Client: The target is thiamine-phosphate pyrophosphorylase from Campylobacterota: MQKYLITSREFYTDTPAIFRNILHEQFARHRPTYALYRDKSNPNYDIQAAHFVEVCNQFETIKSFIHRDAELAKKLEATGVHLTSTQFDEITIAKELGLEVIISTHTHDEVIKAKKLGADAVTYSPVFASPGKGEPKGIKDLKDILNKCEIKVFALGGIVDSEQVKAIEETEAYGFASIRYFY

The starting minibinder is: MKKLTPEEREAQFKSLLPDLINRVKRAAEHLKAAEENKGNPVKAKEALDDYMRVSKPIPLLIAAML

Computed backbone of the complex, before any changes:
């Protein structure tokens, strides 16, 4: 099962030297194969994203993803872009730039739409309870979409412990994504 | 590592100090939550995990400010 580490400004800071140190430590500790730079409110987003990609490149097994900004992802030579659920119309453009495309989804219809539009993978959230999110989908709903649609699915939302990870693994999902599990 | 000018060092100190203060405050709140839940090992462990998460940058913040 693939591991998708998501950064957050709160945990990794927005100070390049500190960010690089913590990120490198978590990569060495957890050995994810996917990583996402996510810091919507950072006024220096582009600079911080460059540091993120450089640290990913120190680990030959880590695919680097930039949140929302396909042009920045291309400029930095990241592996791909992770689009939000409001960016379905950008999937084709991002693929034409040569990027791998992951997109956030919250319903079965969105997962099916992402596959039709040519996304390489989706996140499906929230599987478990998360603050400020709606009702969790649960493991049974995750199994159902996995059976309906043949696309790489990362389970996302409220994943913080090994019991939750074990439950996801039993669904045969492609992987899972988390901030707190990898911190 | 590039040496900072005195002006750059002051700017870095001013920019990092609020984050350090906020993290120390939040870390203390998590330890208080752990104490309040000492009769519930699951909840106490969750609070200690939160303490560890918010505290991880503290030594690095201090080092960057010195």
């Amino acid at each position: 099962m693939q591991k998708y580490l998501i950064t957050s400004r709160e945990f990794y800071t927005d100070t390049p030297a500190i960010f690089r140190n913590i990120l490198h430590e978590q990569f060495a500790r957890h050995r994810p194969t996917y990583a996402l730079y996510r810091d919507k409110s950072n006024p220096n987003y582009d600079i911080q994203a460059a540091h993120f990609v450089e640290v990913c490149n120190q680990f030959e097994t880590i695919k680097s993803f930039i949140h929302r900004d396909a042009e920045l992802a291309k400029k930095l030579e990241a592996t791909g872009v992770h689009l939000t659920s409001t960016q379905f119309d950008e999937i084709t453009i991002a693929k034409e730039l040569g990027l791998e495309v992951i997109i956030s989804t919250h319903t079965h219809d969105e997962v099916i739409k992402a596959k039709k539009l040519g996304a390489d993978a989706v996140t499906y959230s929230p599987v478990f309870a998360s603050p400020g999110k709606g009702e969790p989908k649960g493991i049974k709903d995750l199994k159902d979409i996995l059976n309906k649609c043949e696309i790489k699915v990362f389970a996302l939302g409220g994943i913080v412990d090994s019991e939750q990870v074990k439950a996801i693994e039993e669904t045969e999902a492609y992987g899972f994504a988390s901030i707190r599990y990898f911190y | 590592m590039k040496k900072l000018t005195p002006e750059e060092r002051e700017a870095q100190f001013k920019s990092l100090l609020p984050d350090l203060i906020n993290r120390v405050k939040r870390a203390a709140e998590h330890l208080k939550a752990a104490e309040e839940n000492k009769g519930n090992p699951v909840k106490a462990k969750e609070a200690l995990d939160d303490y560890m998460r918010v505290s991880k940058p503290i030594p690095l913040l201090i080092a960057a400010m010195l």

Consultant: All structures and binding outcomes here are computer predictions, not measurements.

Client: What does the binder mutation Arg26Glu do?

Consultant: The starting design has no reliable placement on the target, so Arg26 has no known partner. The mutation is predicted to be harmful. The variant is also unplaced, leaving no contacts to explain why.

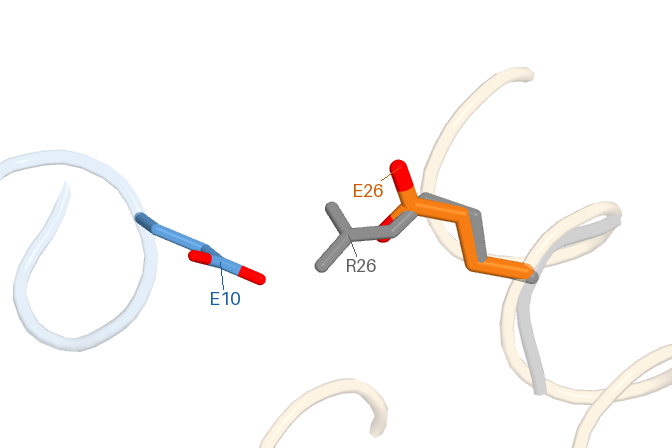
Arg26Glu near target Glu10, with old side chains gray, new ones orange and target residues blue. In every panel, a dashed line is a polar contact in that particular model; a bond that most other predictions lack is treated as absent in the text.

Client: What about His30Tyr with Ala64Glu?

Consultant: Neither old residue has a known partner. The modelled interaction gets stronger, and this becomes the working design. The binder now settles into position, with Glu64 against target Ile18 and Tyr30 making no consistent contact. Either mutation could be responsible.

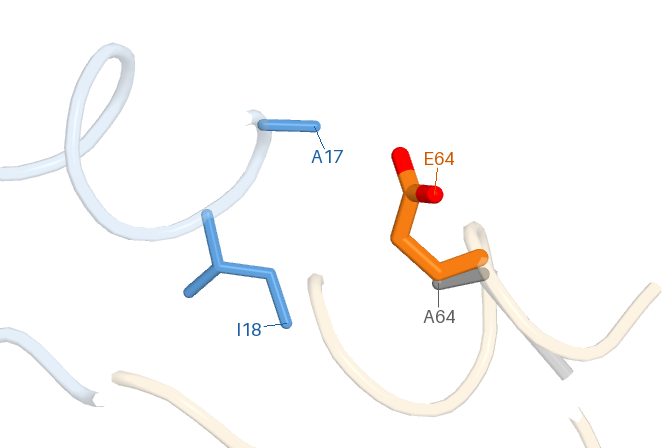
Ala64Glu beside target Ala17 and Ile18.

Client: And Ile21Lys with Arg23Phe?

Consultant: Ile21 has no regular partner, while Arg23 hydrogen-bonds to the backbone of target Glu10. The pair is predicted to bind far worse, with no dependable placement. Phenylalanine cannot make that bond, though Lys21 may also contribute.

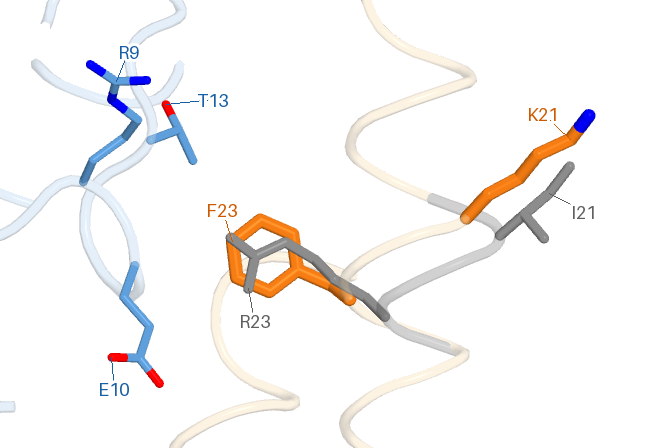
Arg23Phe and Ile21Lys, with target Arg9, Glu10 and Thr13.

Client: Suppose the step is Arg23Ala with Arg53Ser?

Consultant: Arg23 has that backbone bond, and Arg53 rests against target Phe11, Arg180 and Tyr183. This is computed to be very unfavorable, and the docking becomes uncertain. Both replacements are probably too short to reach those partners.

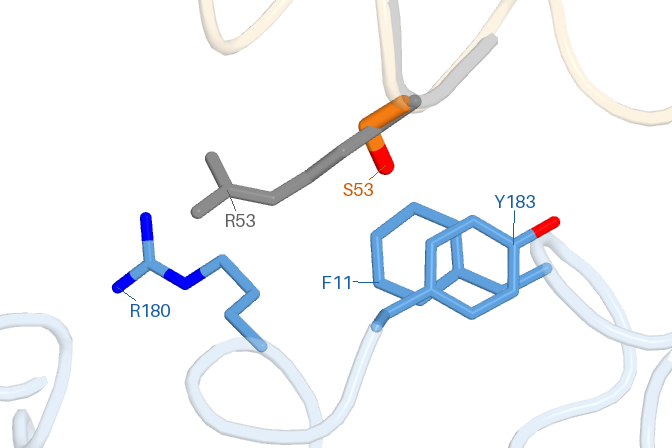
Arg53Ser laid onto the earlier design's pose, with target Phe11, Arg180 and Tyr183.

Client: How do Lys56Glu and Leu61Glu fare?

Consultant: Lys56 lies against target Tyr183, near the like-charged Arg29, and Leu61 touches target Ile18. The modelled interaction gets much weaker, with no clear binding position. Placing a charge against hydrophobic Ile18 may outweigh any relief of repulsion.

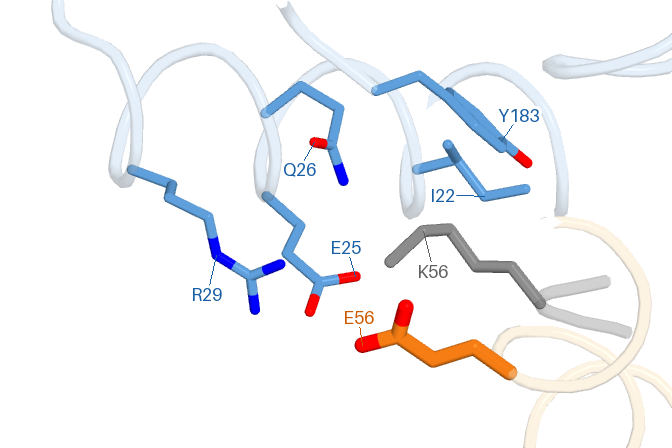
Lys56Glu laid onto the earlier design's pose, with target Glu25, Arg29 and Tyr183.

Client: What of Arg53Tyr with Glu64Ala?

Consultant: Arg53 contacts the target's Phe11, Arg180 and Tyr183, and Glu64 its Ile18. The variant is predicted to bind worse and cannot be placed reliably. A rigid ring may fit poorly where flexible arginine lies, but Glu64 is lost too.

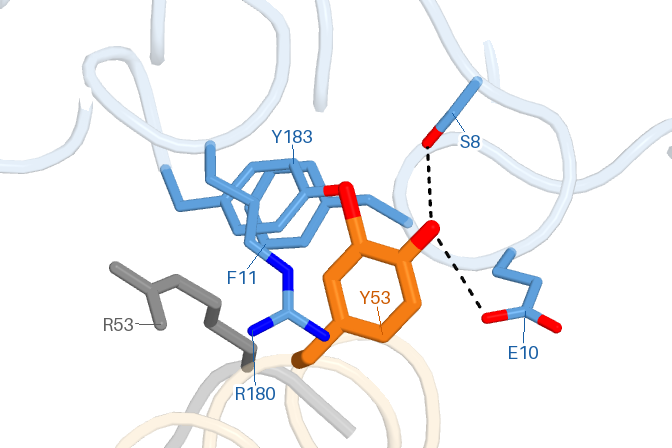
Arg53Tyr among target Phe11, Arg180 and Tyr183.

Client: And Arg53Gln with Leu60Ile?

Consultant: Arg53 has those same three partners, while Leu60 nestles against target Ile18, Asn21 and Ile22. The step is predicted to be very harmful, leaving the placement unresolved. Glutamine's shorter reach or isoleucine's earlier branching could spoil the fit.

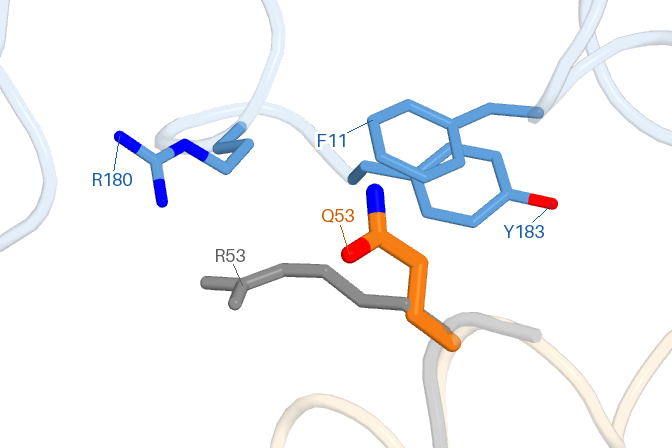
Arg53Gln laid onto the earlier design's pose, with target Phe11, Arg180 and Tyr183.

Client: What happens with Asp19Lys and Arg23Gln?

Consultant: Asp19 only grazes target Thr13, and Arg23 bonds to the target's Glu10 backbone. The modelled interaction gets much stronger, making this the working design. Lys19 forms a salt bridge with target Asp14, and Gln23 keeps the backbone bond.

Elsewhere, binder Tyr30 hydrogen-bonds to Glu10, while Asp50 pairs with target Arg180 and Arg53 bonds to its backbone. Lys56 leaves target Arg29, and Leu60 leaves Asn21. Swapping a negative charge for a positive one near Asp14 plausibly helps, though the mutations' effects are not separated.

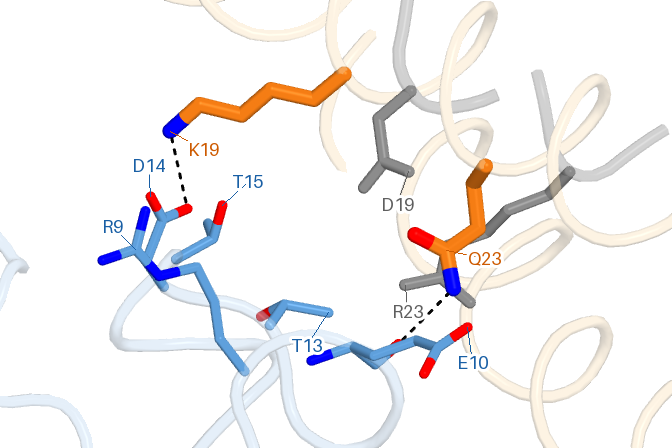
Arg23Gln and Asp19Lys, with target Glu10, Thr13 and Asp14.

Client: What about Met52Arg?

Consultant: Met52 has no lasting contact with the target. The mutation is computed to be favorable and joins the working design. Arg52 hydrogen-bonds to the backbone of target Tyr183, and binder Arg53 now does too. Arginine apparently supplies a long-reaching donor that methionine lacks.

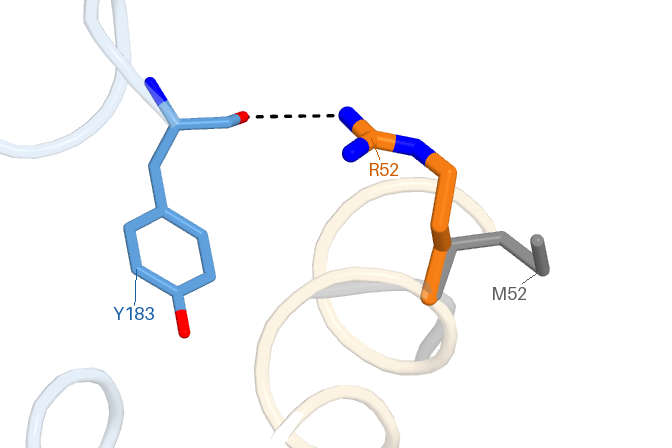
Met52Arg beside target Tyr183.

Client: And Leu16Tyr with Gln23Phe?

Consultant: Leu16 touches target Thr15, and Gln23 bonds to the target's Glu10 backbone. Together they are predicted to bind much worse. Tyr16 still touches Thr15, but Phe23 trades its bond for contact with target Thr13. Binder Arg26 picks up the Glu10 backbone, yet Arg53 loses its bond to target Tyr183 and Lys56 its salt bridge to target Glu25. The rings may shift the whole binder.

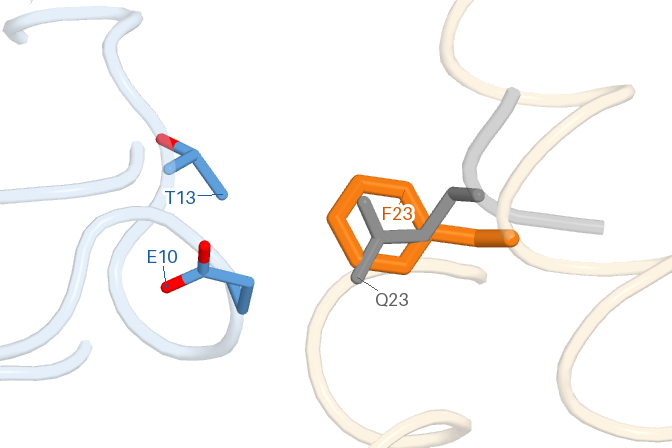
Gln23Phe with target Glu10 and Thr13.

Client: What does Gln23Ala do alone?

Consultant: Gln23, again, bonds to the target's Glu10 backbone. The mutation is predicted to be very harmful. Ala23 has no stable contact, and although Lys19 gains a bond to target Thr15, the bonds from binder Tyr30 to Glu10 and Arg53 to Tyr183 disappear. This suggests that a donor at 23 steadies distant contacts too.

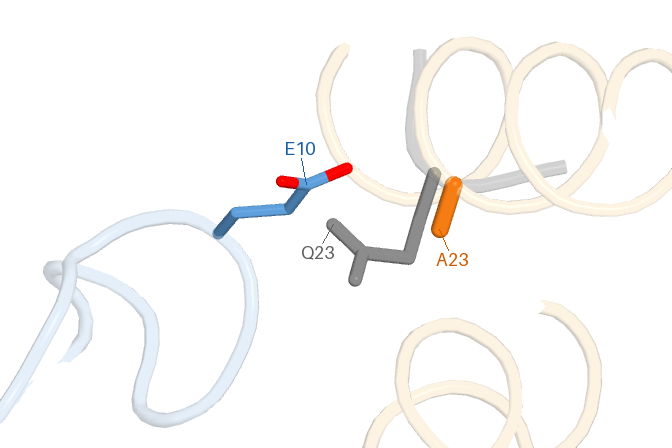
Gln23Ala near target Glu10.

Client: How about Tyr30Arg with Val54Ile?

Consultant: Tyr30 hydrogen-bonds to target Glu10, and Val54 sits against it. The modelled interaction gets weaker. Arg30 forms a salt bridge with Glu10, and Ile54 touches both Glu10 and target Phe11, but Arg53 loses its bond to target Tyr183. Added bulk may nudge the binder, though the contacts do not settle it.

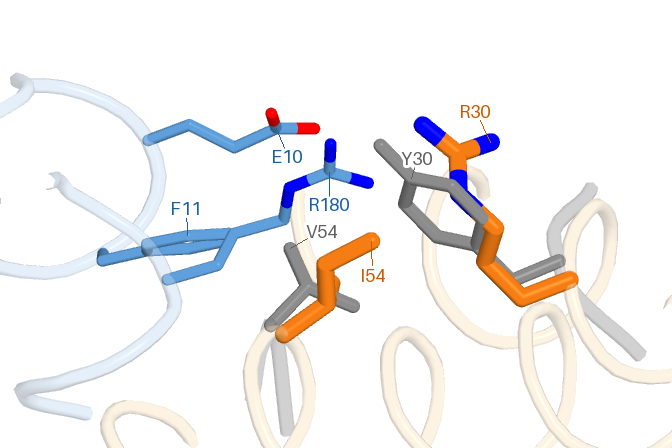
Val54Ile and Tyr30Arg, with target Glu10, Phe11 and Arg180.

Client: And Lys19Ile with Leu61Ala?

Consultant: Lys19 pairs with target Asp14, and Leu61 leans on target Ile18. The step is computed to be strongly unfavorable, with no trustworthy placement. Removing both a charge pair and hydrophobic contact is the likely cause.

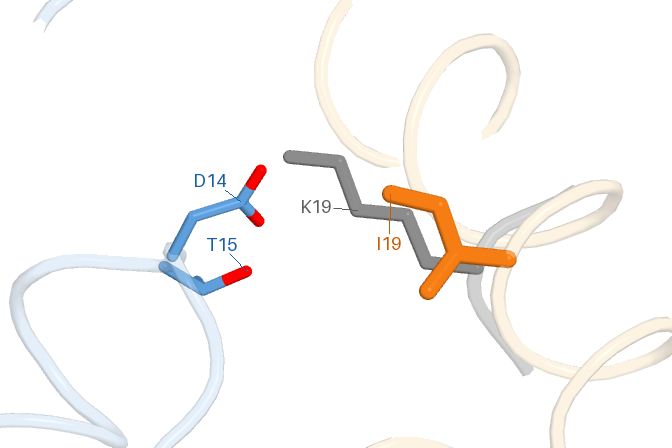
Lys19Ile laid onto the earlier design's pose, with target Asp14 and Thr15.

Client: What comes of Asp50Asn with Arg53Asn?

Consultant: Asp50 makes a salt bridge with target Arg180. Arg53 lies against the target's Phe11, Arg180 and Tyr183, bonding to the backbone of the latter two despite Arg180's like charge. The variant is predicted to bind far worse. Asn50 only brushes Phe11 and Arg180, while Asn53 touches Phe11 and Tyr183 without the backbone bonds. Binder Arg52 loses its bond too. Binder Glu46 pairs with Arg180, apparently without replacing that network.

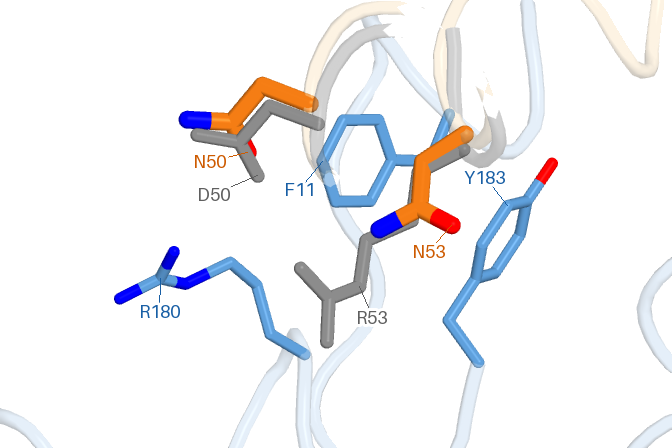
Arg53Asn and Asp50Asn, with target Phe11, Arg180 and Tyr183.

Client: What about Lys19Gln with Gln23Phe?

Consultant: The old residues engage the target's Asp14 and Glu10 backbone, respectively. The modelled interaction weakens sharply, and the binding position becomes unclear. Neutral glutamine cannot form the salt bridge, nor phenylalanine the hydrogen bond, which probably loosens the first helix.

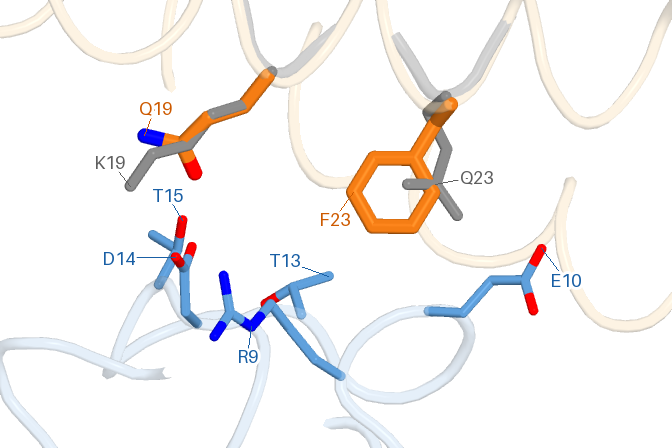
Lys19Gln and Gln23Phe laid onto the earlier design's pose, with target Glu10, Thr13 and Asp14.

Client: And Asp50Glu with Leu60Phe?

Consultant: Asp50 pairs with target Arg180, and Leu60 fits against target Ile18 and Ile22. This is computed to be highly unfavorable. Glu50 keeps the salt bridge and Phe60 adds target Asn21, but binder Tyr30 and Val54 lose Glu10, and Arg53 loses its Tyr183 bond. The larger side chains may push the second helix out of position.

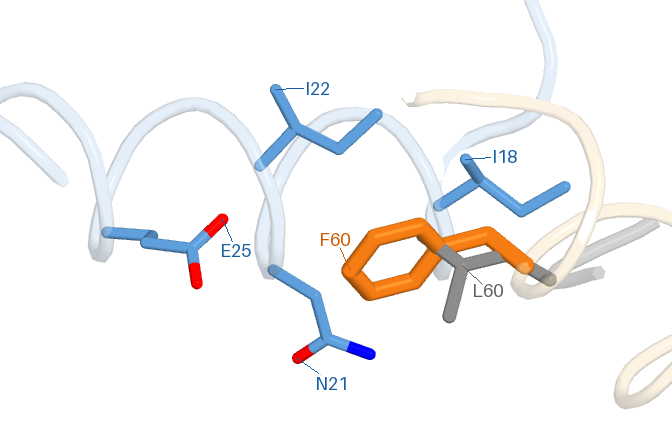
Leu60Phe with target Ile18, Asn21, Ile22 and Glu25.

Client: Which design comes out best overall?

Consultant: The one carrying Asp19Lys, Arg23Gln, His30Tyr, Met52Arg and Ala64Glu. It has a confidently modelled interface and is predicted to bind far better than the start.

Its sequence is: MKKLTPEEREAQFKSLLPKLINQVKRAAEYLKAAEENKGNPVKAKEALDDYRRVSKPIPLLIAEML

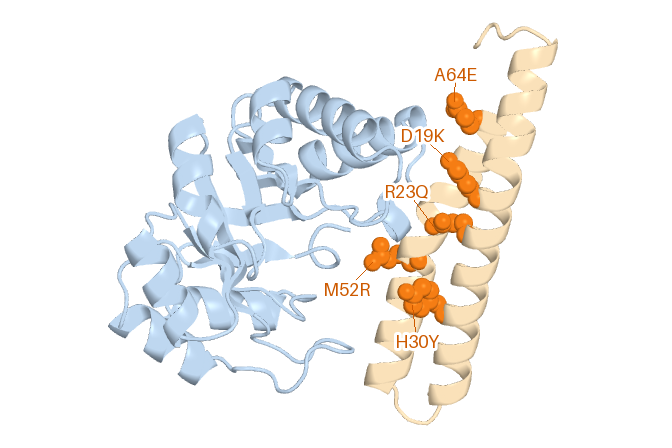
The final complex, with the target pale blue, the binder pale orange and side chains that differ from the start as orange spheres.

Client: So what does this target want from a binder?

Consultant: On the binder's first helix, the predictions favor polar partners for an acidic target loop and helix edge: Lys19 for Asp14, a donor such as Gln23 for the Glu10 backbone, and Arg26 and Tyr30 for Glu10 itself.

On the second helix, they favor acidic Asp50 opposite target Arg180, and long donors, Arg52 and Arg53, reaching the target backbone around Tyr183. Lys56 pairs with target Glu25, while Pro57, Leu60 and Leu61 cover the hydrophobic patch at target Ile18 and Ile22.

They disfavor alanine or phenylalanine at 23, replacing Arg53 or Leu61, removing the charge at 19, and added bulk at 54 or 60. Of these, only alanine at 23 is isolated, so the rest are inferences from paired mutations. Extra local contact is best avoided when it costs the hydrogen bonds around target Glu10 and Tyr183.